Designing a minibinder against a DUF4440 protein

A phenylalanine on a strand of the target presents its aromatic ring to two helices of an 83-residue minibinder. The target is a DUF4440 domain-containing protein from Actinomycetota. All structures and binding effects described here come from computational prediction, not from experiments.

Target sequence: MSEDQVRAVTERWAQAERASDAAAMGELLDADFRGVGPFGFVLDRQQWLDRYEGGLTITAFEWQDPQVRVFGDSAIVIGTQDQKASYQGRPSDGRFRGTQVLVRRGDEWLIAGLHLSPQRQP

Starting binder: MTKKEAGKDVLDQAEEKGIPVAEAIEIAEVMYNVNKTKDEALIRDFKAALSLYLPGEVDVEVGEDSVAIVDENGEVILEMRFN

Backbone model:
Amino acid sequence: MSEDQVRAVTERWAQAERASDAAAMGELLDADFRGVGPFGFVLDRQQWLDRYEGGLTITAFEWQDPQVRVFGDSAIVIGTQDQKASYQGRPSDGRFRGTQVLVRRGDEWLIAGLHLSPQRQP
Amino acid sequence: MTKKEAGKDVLDQAEEKGIPVAEAIEIAEVMYNVNKTKDEALIRDFKAALSLYLPGEVDVEVGEDSVAIVDENGEVILEMRFN
């Protein structure tokens, strides 16, 4: 089922982030991917993959309660990203609402868009 | 200069200027990519995103060996150097 396939892709995305695995991440992103970080900065596919080389280290990563909606050959996933991370030794922990847009290319689903917004801590 | 080294320099500057580290990380990622590609669409999107978090009007100056974010007075806020 398309919903199950999309759910599997977004879970693999979370696993690739957790592992800081650029090769695994690359298999999941559309060639025309755009990612928007929690502070509004936009990266293309290769720039997104290059984040780990810049010194991003993820020590814990949860993708919570992903809600999948399928619209023919496209899908939207909304979930909550909770991470413990550092960037060159500086803490960059965060909790973000995440939206993913996926497209079907042949027999596979690829992430074409990702948009994060921050959630404040009380 | 490696991506890590260029990024570290920007993060050190951000700390001195009181820019939160979480914002500085994303800024440094884009500064590196601006230098690598010189892509005008990327520069335009970068300026737009910067206006959400930095006071006043800012500009992005792209040199052969540097990318600088400058304030409305022309003073450097952050600079990534590649030499």

That ring is target Phe41. The binder's second and third helices cover it and nearby target Phe39, while the first helix reaches target Tyr87 and Arg90. Each step alters the incumbent, the best design so far. Target residues are always labelled as such; all others belong to the binder.

1. V30W decreases predicted affinity. Val30, on the second helix, rests against target Phe41, and with tryptophan there the binder cannot be placed reliably. The indole is probably too bulky for this spot, and the starting design stays.

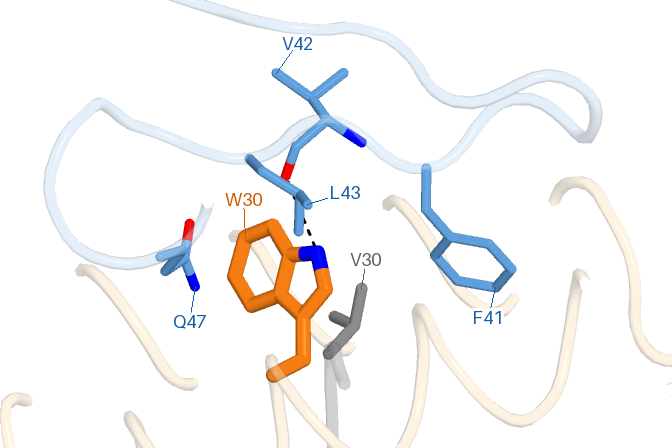
V30W beside target Phe41, Leu43 and Gln47, with the old side chain gray, the new one orange and target residues blue. Throughout, dashed lines are the polar contacts of just the one model drawn; only those that persist from model to model count as bonds in the text.

2. K3F, E23L and A49T together increase predicted affinity and become part of the incumbent. Phe3 stays against target Gly54 but loses lysine's hydrogen bond to the target Asp50 backbone. Leu23 reaches both target Phe39 and Phe41, where glutamate met only the former. Thr49 keeps alanine's contact with target Phe41, which Tyr53 now joins. Better nonpolar cover for the rings may explain the gain, though no change is isolated.

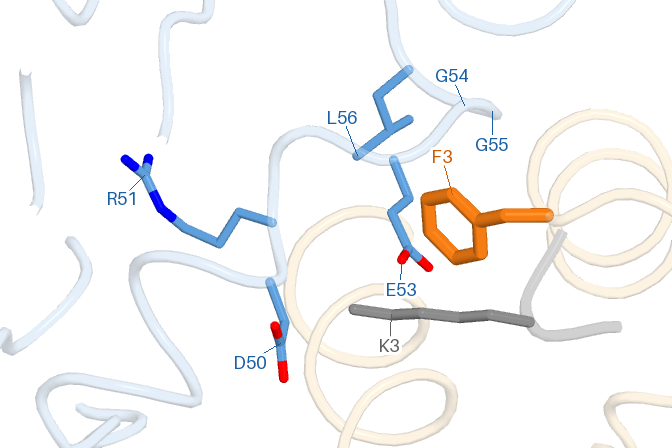
K3F near target Asp50, Glu53 and Gly54.

3. K4T, L23T and F46V score far below the new incumbent. Lys4 lay against target Gln88, Leu23 against both target rings, and Phe46 against target Phe41. No dependable complex emerges, but the smaller side chains plausibly remove too much packing surface.

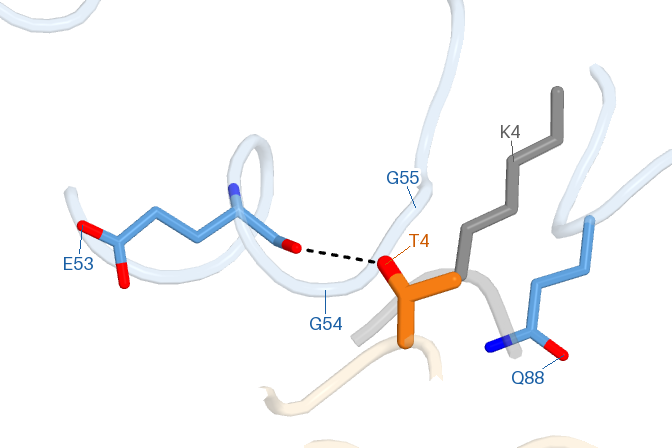
K4T with target Gly54, Gly55 and Gln88.

4. E26F, T49F and L50Y are predicted to be severely damaging. All three original residues touch target Phe41, and Glu26 also hydrogen-bonds to the backbone of target Phe39 and Phe41. The variant's placement is uncertain, but a phenyl ring cannot make those bonds, and three added rings may crowd the site.

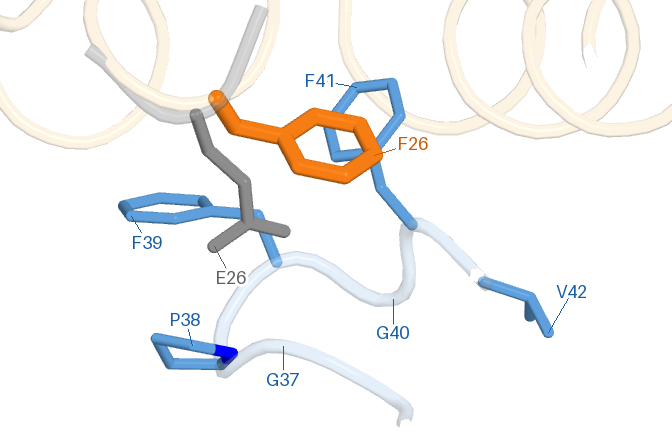
E26F, laid onto the incumbent's pose, beside target Gly37 through Val42.

5. With I27R and L50K, predicted affinity decreases sharply. Ile27 and Leu50 press on target Phe41 from the second and third helices, and their replacement leaves no trustworthy binding mode. Burying positive charges around the ring probably costs too much in lost hydration.

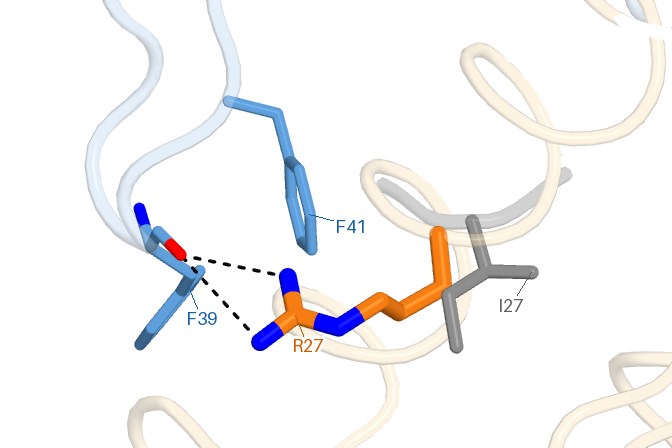
I27R next to target Phe39 and Phe41.

6. L23E and K36M score far below the incumbent. The first returns a charge to the target's aromatic patch, and the second removes the amine that forms salt bridges with target Asp50 and Glu53. The binder finds no convincing position. Since the starting design docked with Glu23, that change may not be the whole explanation.

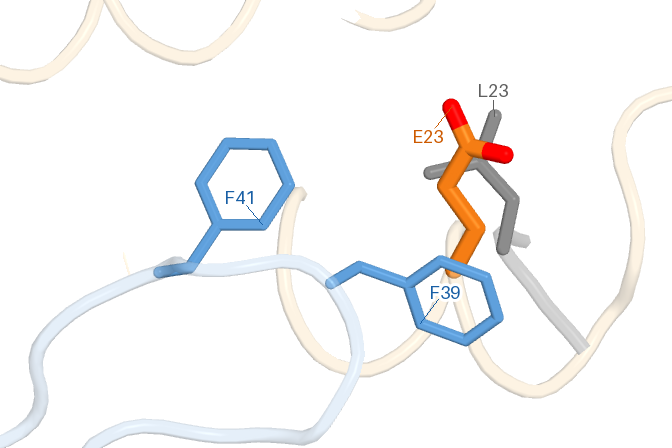
L23E facing target Phe39 and Phe41.

7. A22M with E26W decreases predicted affinity. Met22 extends alanine's contact with target Phe39 to target Ser92 and Phe96. Trp26 reaches target Trp48 but loses glutamate's hydrogen bonds to the target backbone, and Tyr53 leaves target Phe41. The extra packing apparently does not repay these losses.

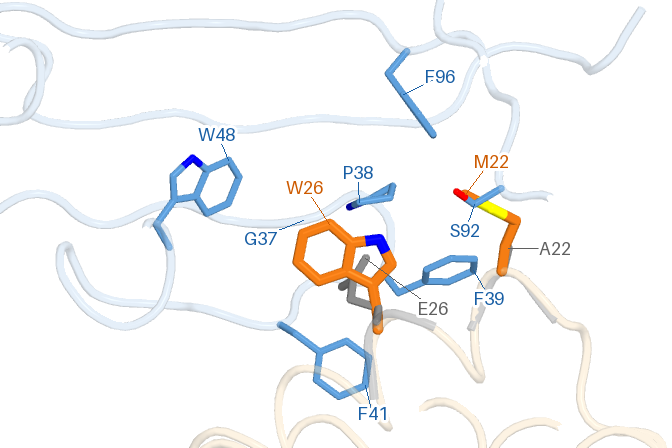
E26W and A22M among target Phe39, Phe41, Trp48, Ser92 and Phe96.

8. E29D alone scores below the incumbent. Glu29, on the second helix, has no stable partner in that design, and the shorter aspartate only grazes target Leu43 and Arg51. These contacts do not explain the decline.

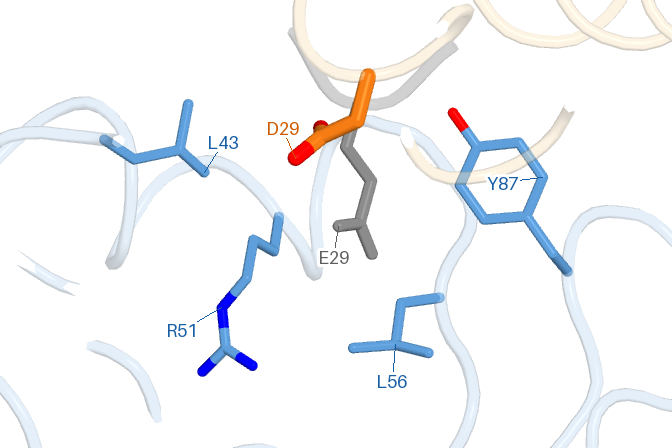
E29D near target Leu43 and Arg51.

9. I25L, E26D and D39I are predicted to be damaging. Residue 25 trades target Tyr87 for target Leu56, and Asp26, probably too short, loses the hydrogen bonds to the target backbone. Ile39 removes a loop charge that sat near the like-charged target Asp44. The binder also shifts, breaking the salt bridges from Asp12 to target Arg90 and from Lys36 to target Asp50, so any relief of repulsion seems outweighed.

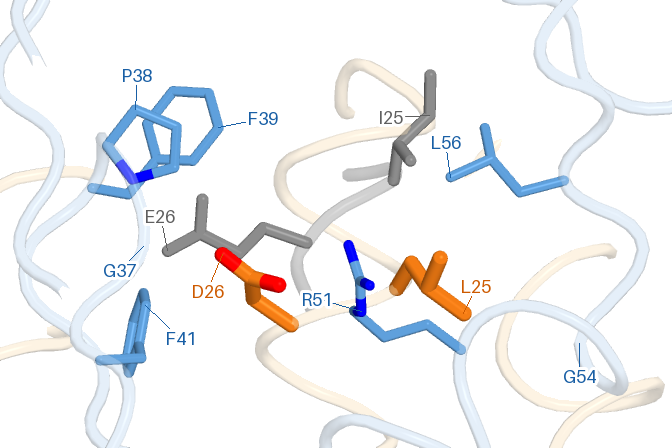
E26D and I25L with target Phe39, Phe41 and Leu56.

10. Predicted affinity decreases with V21L and I25L. Leu21 keeps valine's contact with target Arg90 and adds target Ser92, while Leu25 again leaves target Tyr87 for target Leu56. Isoleucine's branching may suit the tyrosine better, although I25L is not tested alone.

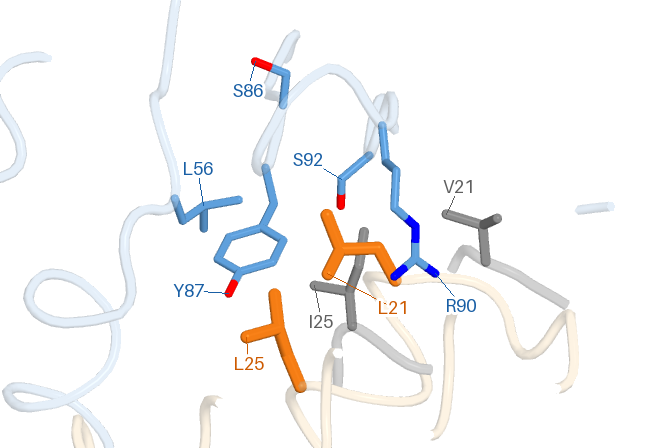
V21L and I25L beside target Leu56, Tyr87, Arg90 and Ser92.

11. A22R, E26Q and K36F score below the incumbent. Arg22 still meets target Phe39 and gains a hydrogen bond to the target Asp93 backbone. Gln26 packs as glutamate did but lacks its hydrogen bonds, and Phe36 gives up lysine's salt bridges without finding a partner. Losing either charged group could account for the result.

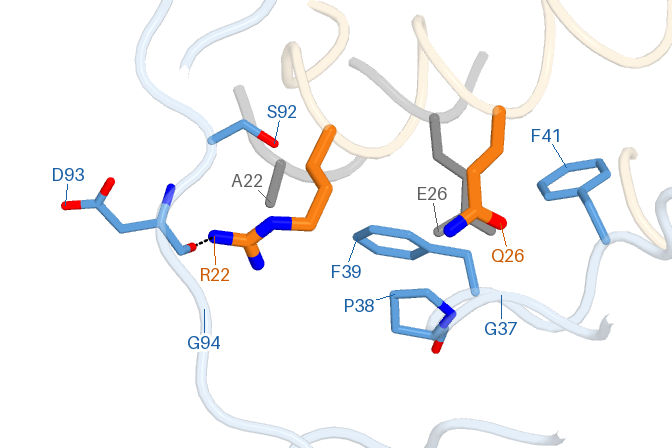
E26Q and A22R near target Phe39, Phe41 and Asp93.

12. E26R by itself decreases predicted affinity. Arginine still lies against both target rings but loses target Gly37 and the hydrogen bonds to the target backbone. New hydrogen bonds at Lys8 and Thr49 do not compensate. This single change supports the inference that position 26 needs a carboxylate to accept hydrogen bonds from backbone amides, whereas arginine's side chain is a donor.

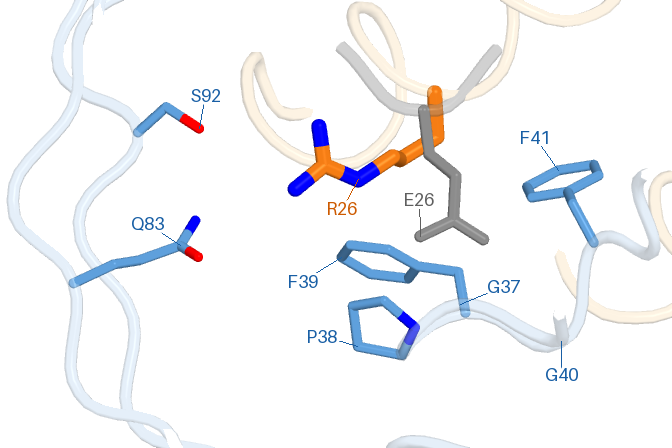
E26R alongside target Gly37 through Phe41.

13. F3V, L23H and L50V are predicted to be strongly damaging. Phe3 covered target Gly54, Leu23 both target rings, and Leu50 target Phe41. The new contacts cannot be read with confidence, but two smaller side chains and a more polar one would be expected to weaken this nonpolar cover.

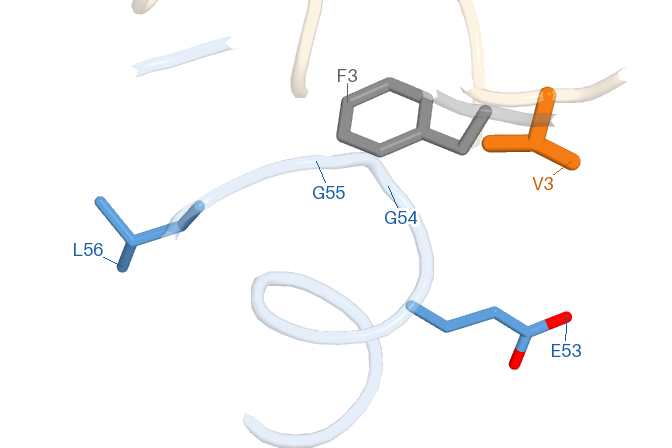
F3V near target Glu53 through Leu56.

14. E29D with N33A greatly increases predicted affinity, and both are carried forward. Asp29 now settles against target Arg51, where Glu29 had no lasting contact, and Ala33 keeps asparagine's contact with target Gln47. Tyr32 gains target Asp50, and Lys4 forms a hydrogen bond between its backbone and that of target Glu53. Because E29D alone lost in step 8, N33A makes the difference here, perhaps by letting the helix sit closer. Whether it also needs Asp29 is not tested in isolation.

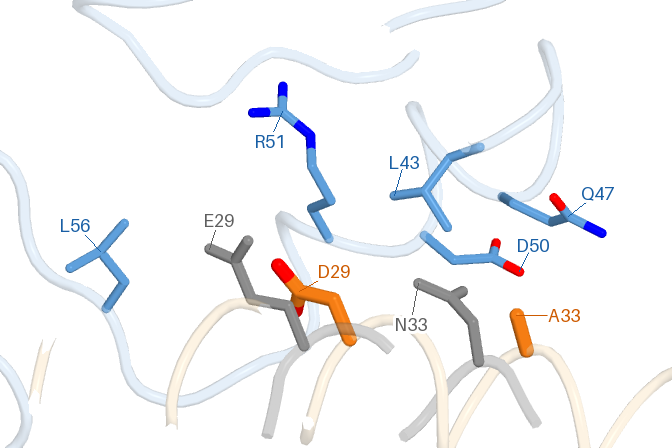
N33A and E29D facing target Gln47, Asp50 and Arg51.

15. F3Y, G7L and I27L are predicted to be tolerated, scoring about level with the incumbent, which stays. Tyr3 keeps the contacts with target Glu53 and Gly54, and Leu27 the one with target Phe41. Leu7 rests on target Gly54 and Tyr87, where glycine only brushed the tyrosine. Leu23 loses target Phe41, so gains and losses may cancel.

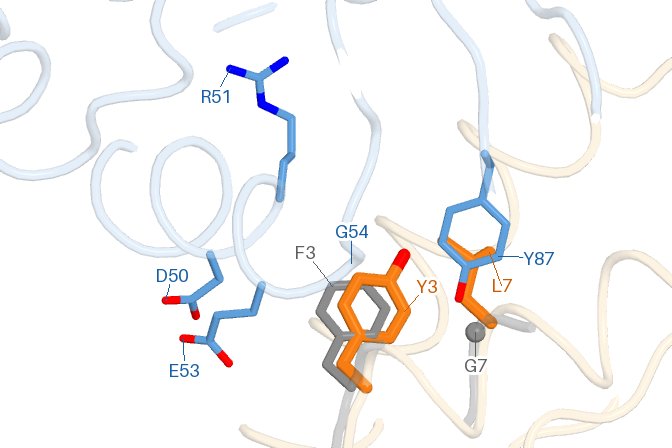
F3Y and G7L with target Glu53, Gly54 and Tyr87.

16. L23M scores above the incumbent and is kept. Methionine touches only target Phe39, whereas leucine also reached target Phe41. Its flexible, unbranched chain may fit the ring more comfortably, but the contacts alone do not explain the gain.

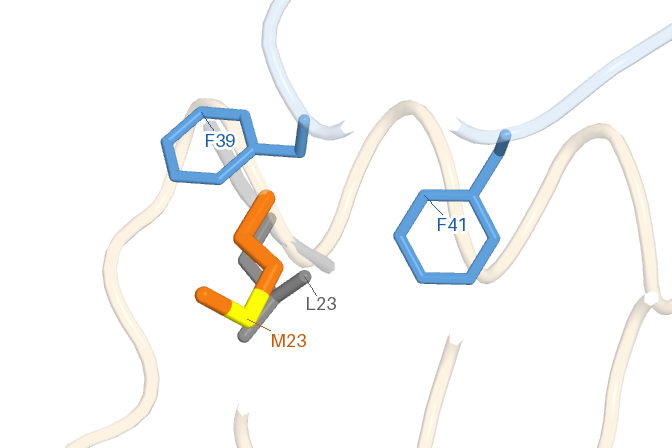
L23M beside target Phe39 and Phe41.

17. K8A, E15I and D29E cause a large decrease in predicted affinity. Ala8 exchanges lysine's contact with target Gln88 for packing and a backbone hydrogen bond with target Tyr87. Ile15 touches target Arg90 but cannot keep the salt bridge, and Glu29 remains against target Arg51. The lost charge pair is a plausible cause, as is a poorer fit of the longer acid alongside Ala33.

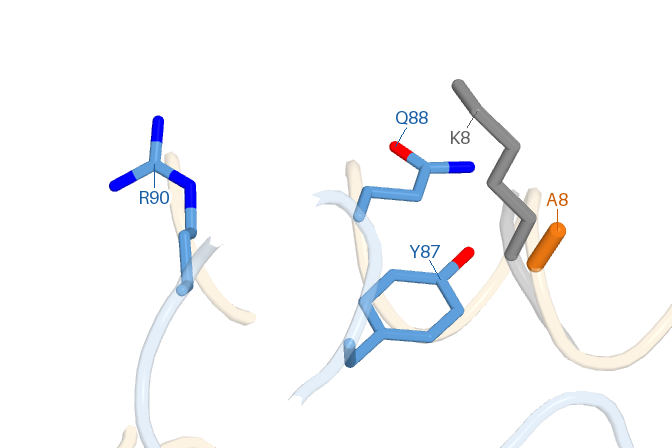
K8A near target Tyr87, Gln88 and Arg90.

The best design overall is the incumbent from step 16, carrying K3F, E23M, E29D, N33A and A49T relative to the start. It scores far above the starting design, and its interface is predicted with confidence.

Final binder: MTFKEAGKDVLDQAEEKGIPVAMAIEIADVMYAVNKTKDEALIRDFKATLSLYLPGEVDVEVGEDSVAIVDENGEVILEMRFN

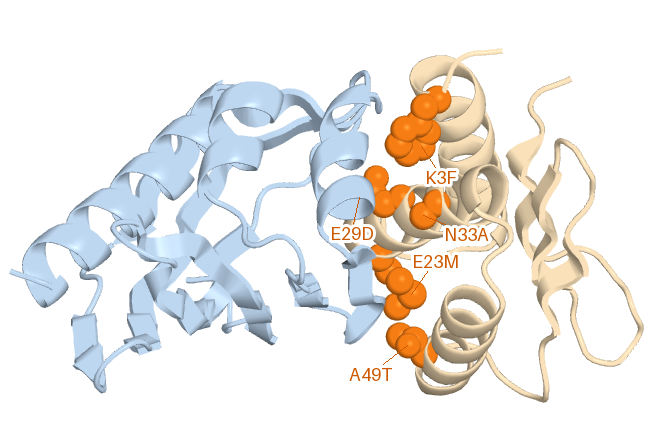
The whole final complex, with the target pale blue, the binder pale orange and side chains that differ from the start as orange spheres.

The predictions favor a closely fitted, mostly nonpolar cover for target Phe39 and Phe41. Ala22, Met23 and Tyr53 meet the first ring, while Ile27, Val30, Phe46, Thr49, Leu50 and Tyr53 surround the second. Within that cover, position 26 favors glutamate, whose length and charge appear suited to bonding with the target backbone; every variant replacing it scores lower.

Around this core, the models favor a small Ala33 by target Gln47 together with Asp29 by target Arg51, Ile25 on target Tyr87, and an aromatic residue at position 3 over target Gly54. They also retain complementary charges: Asp12 and Glu15 for target Arg90, and Lys36 for target Asp50. They argue against tryptophan at position 30 and, on the less direct evidence of combined changes, against adding charges around the rings, shrinking the side chains that cover them, or trading salt bridges for nonpolar contact.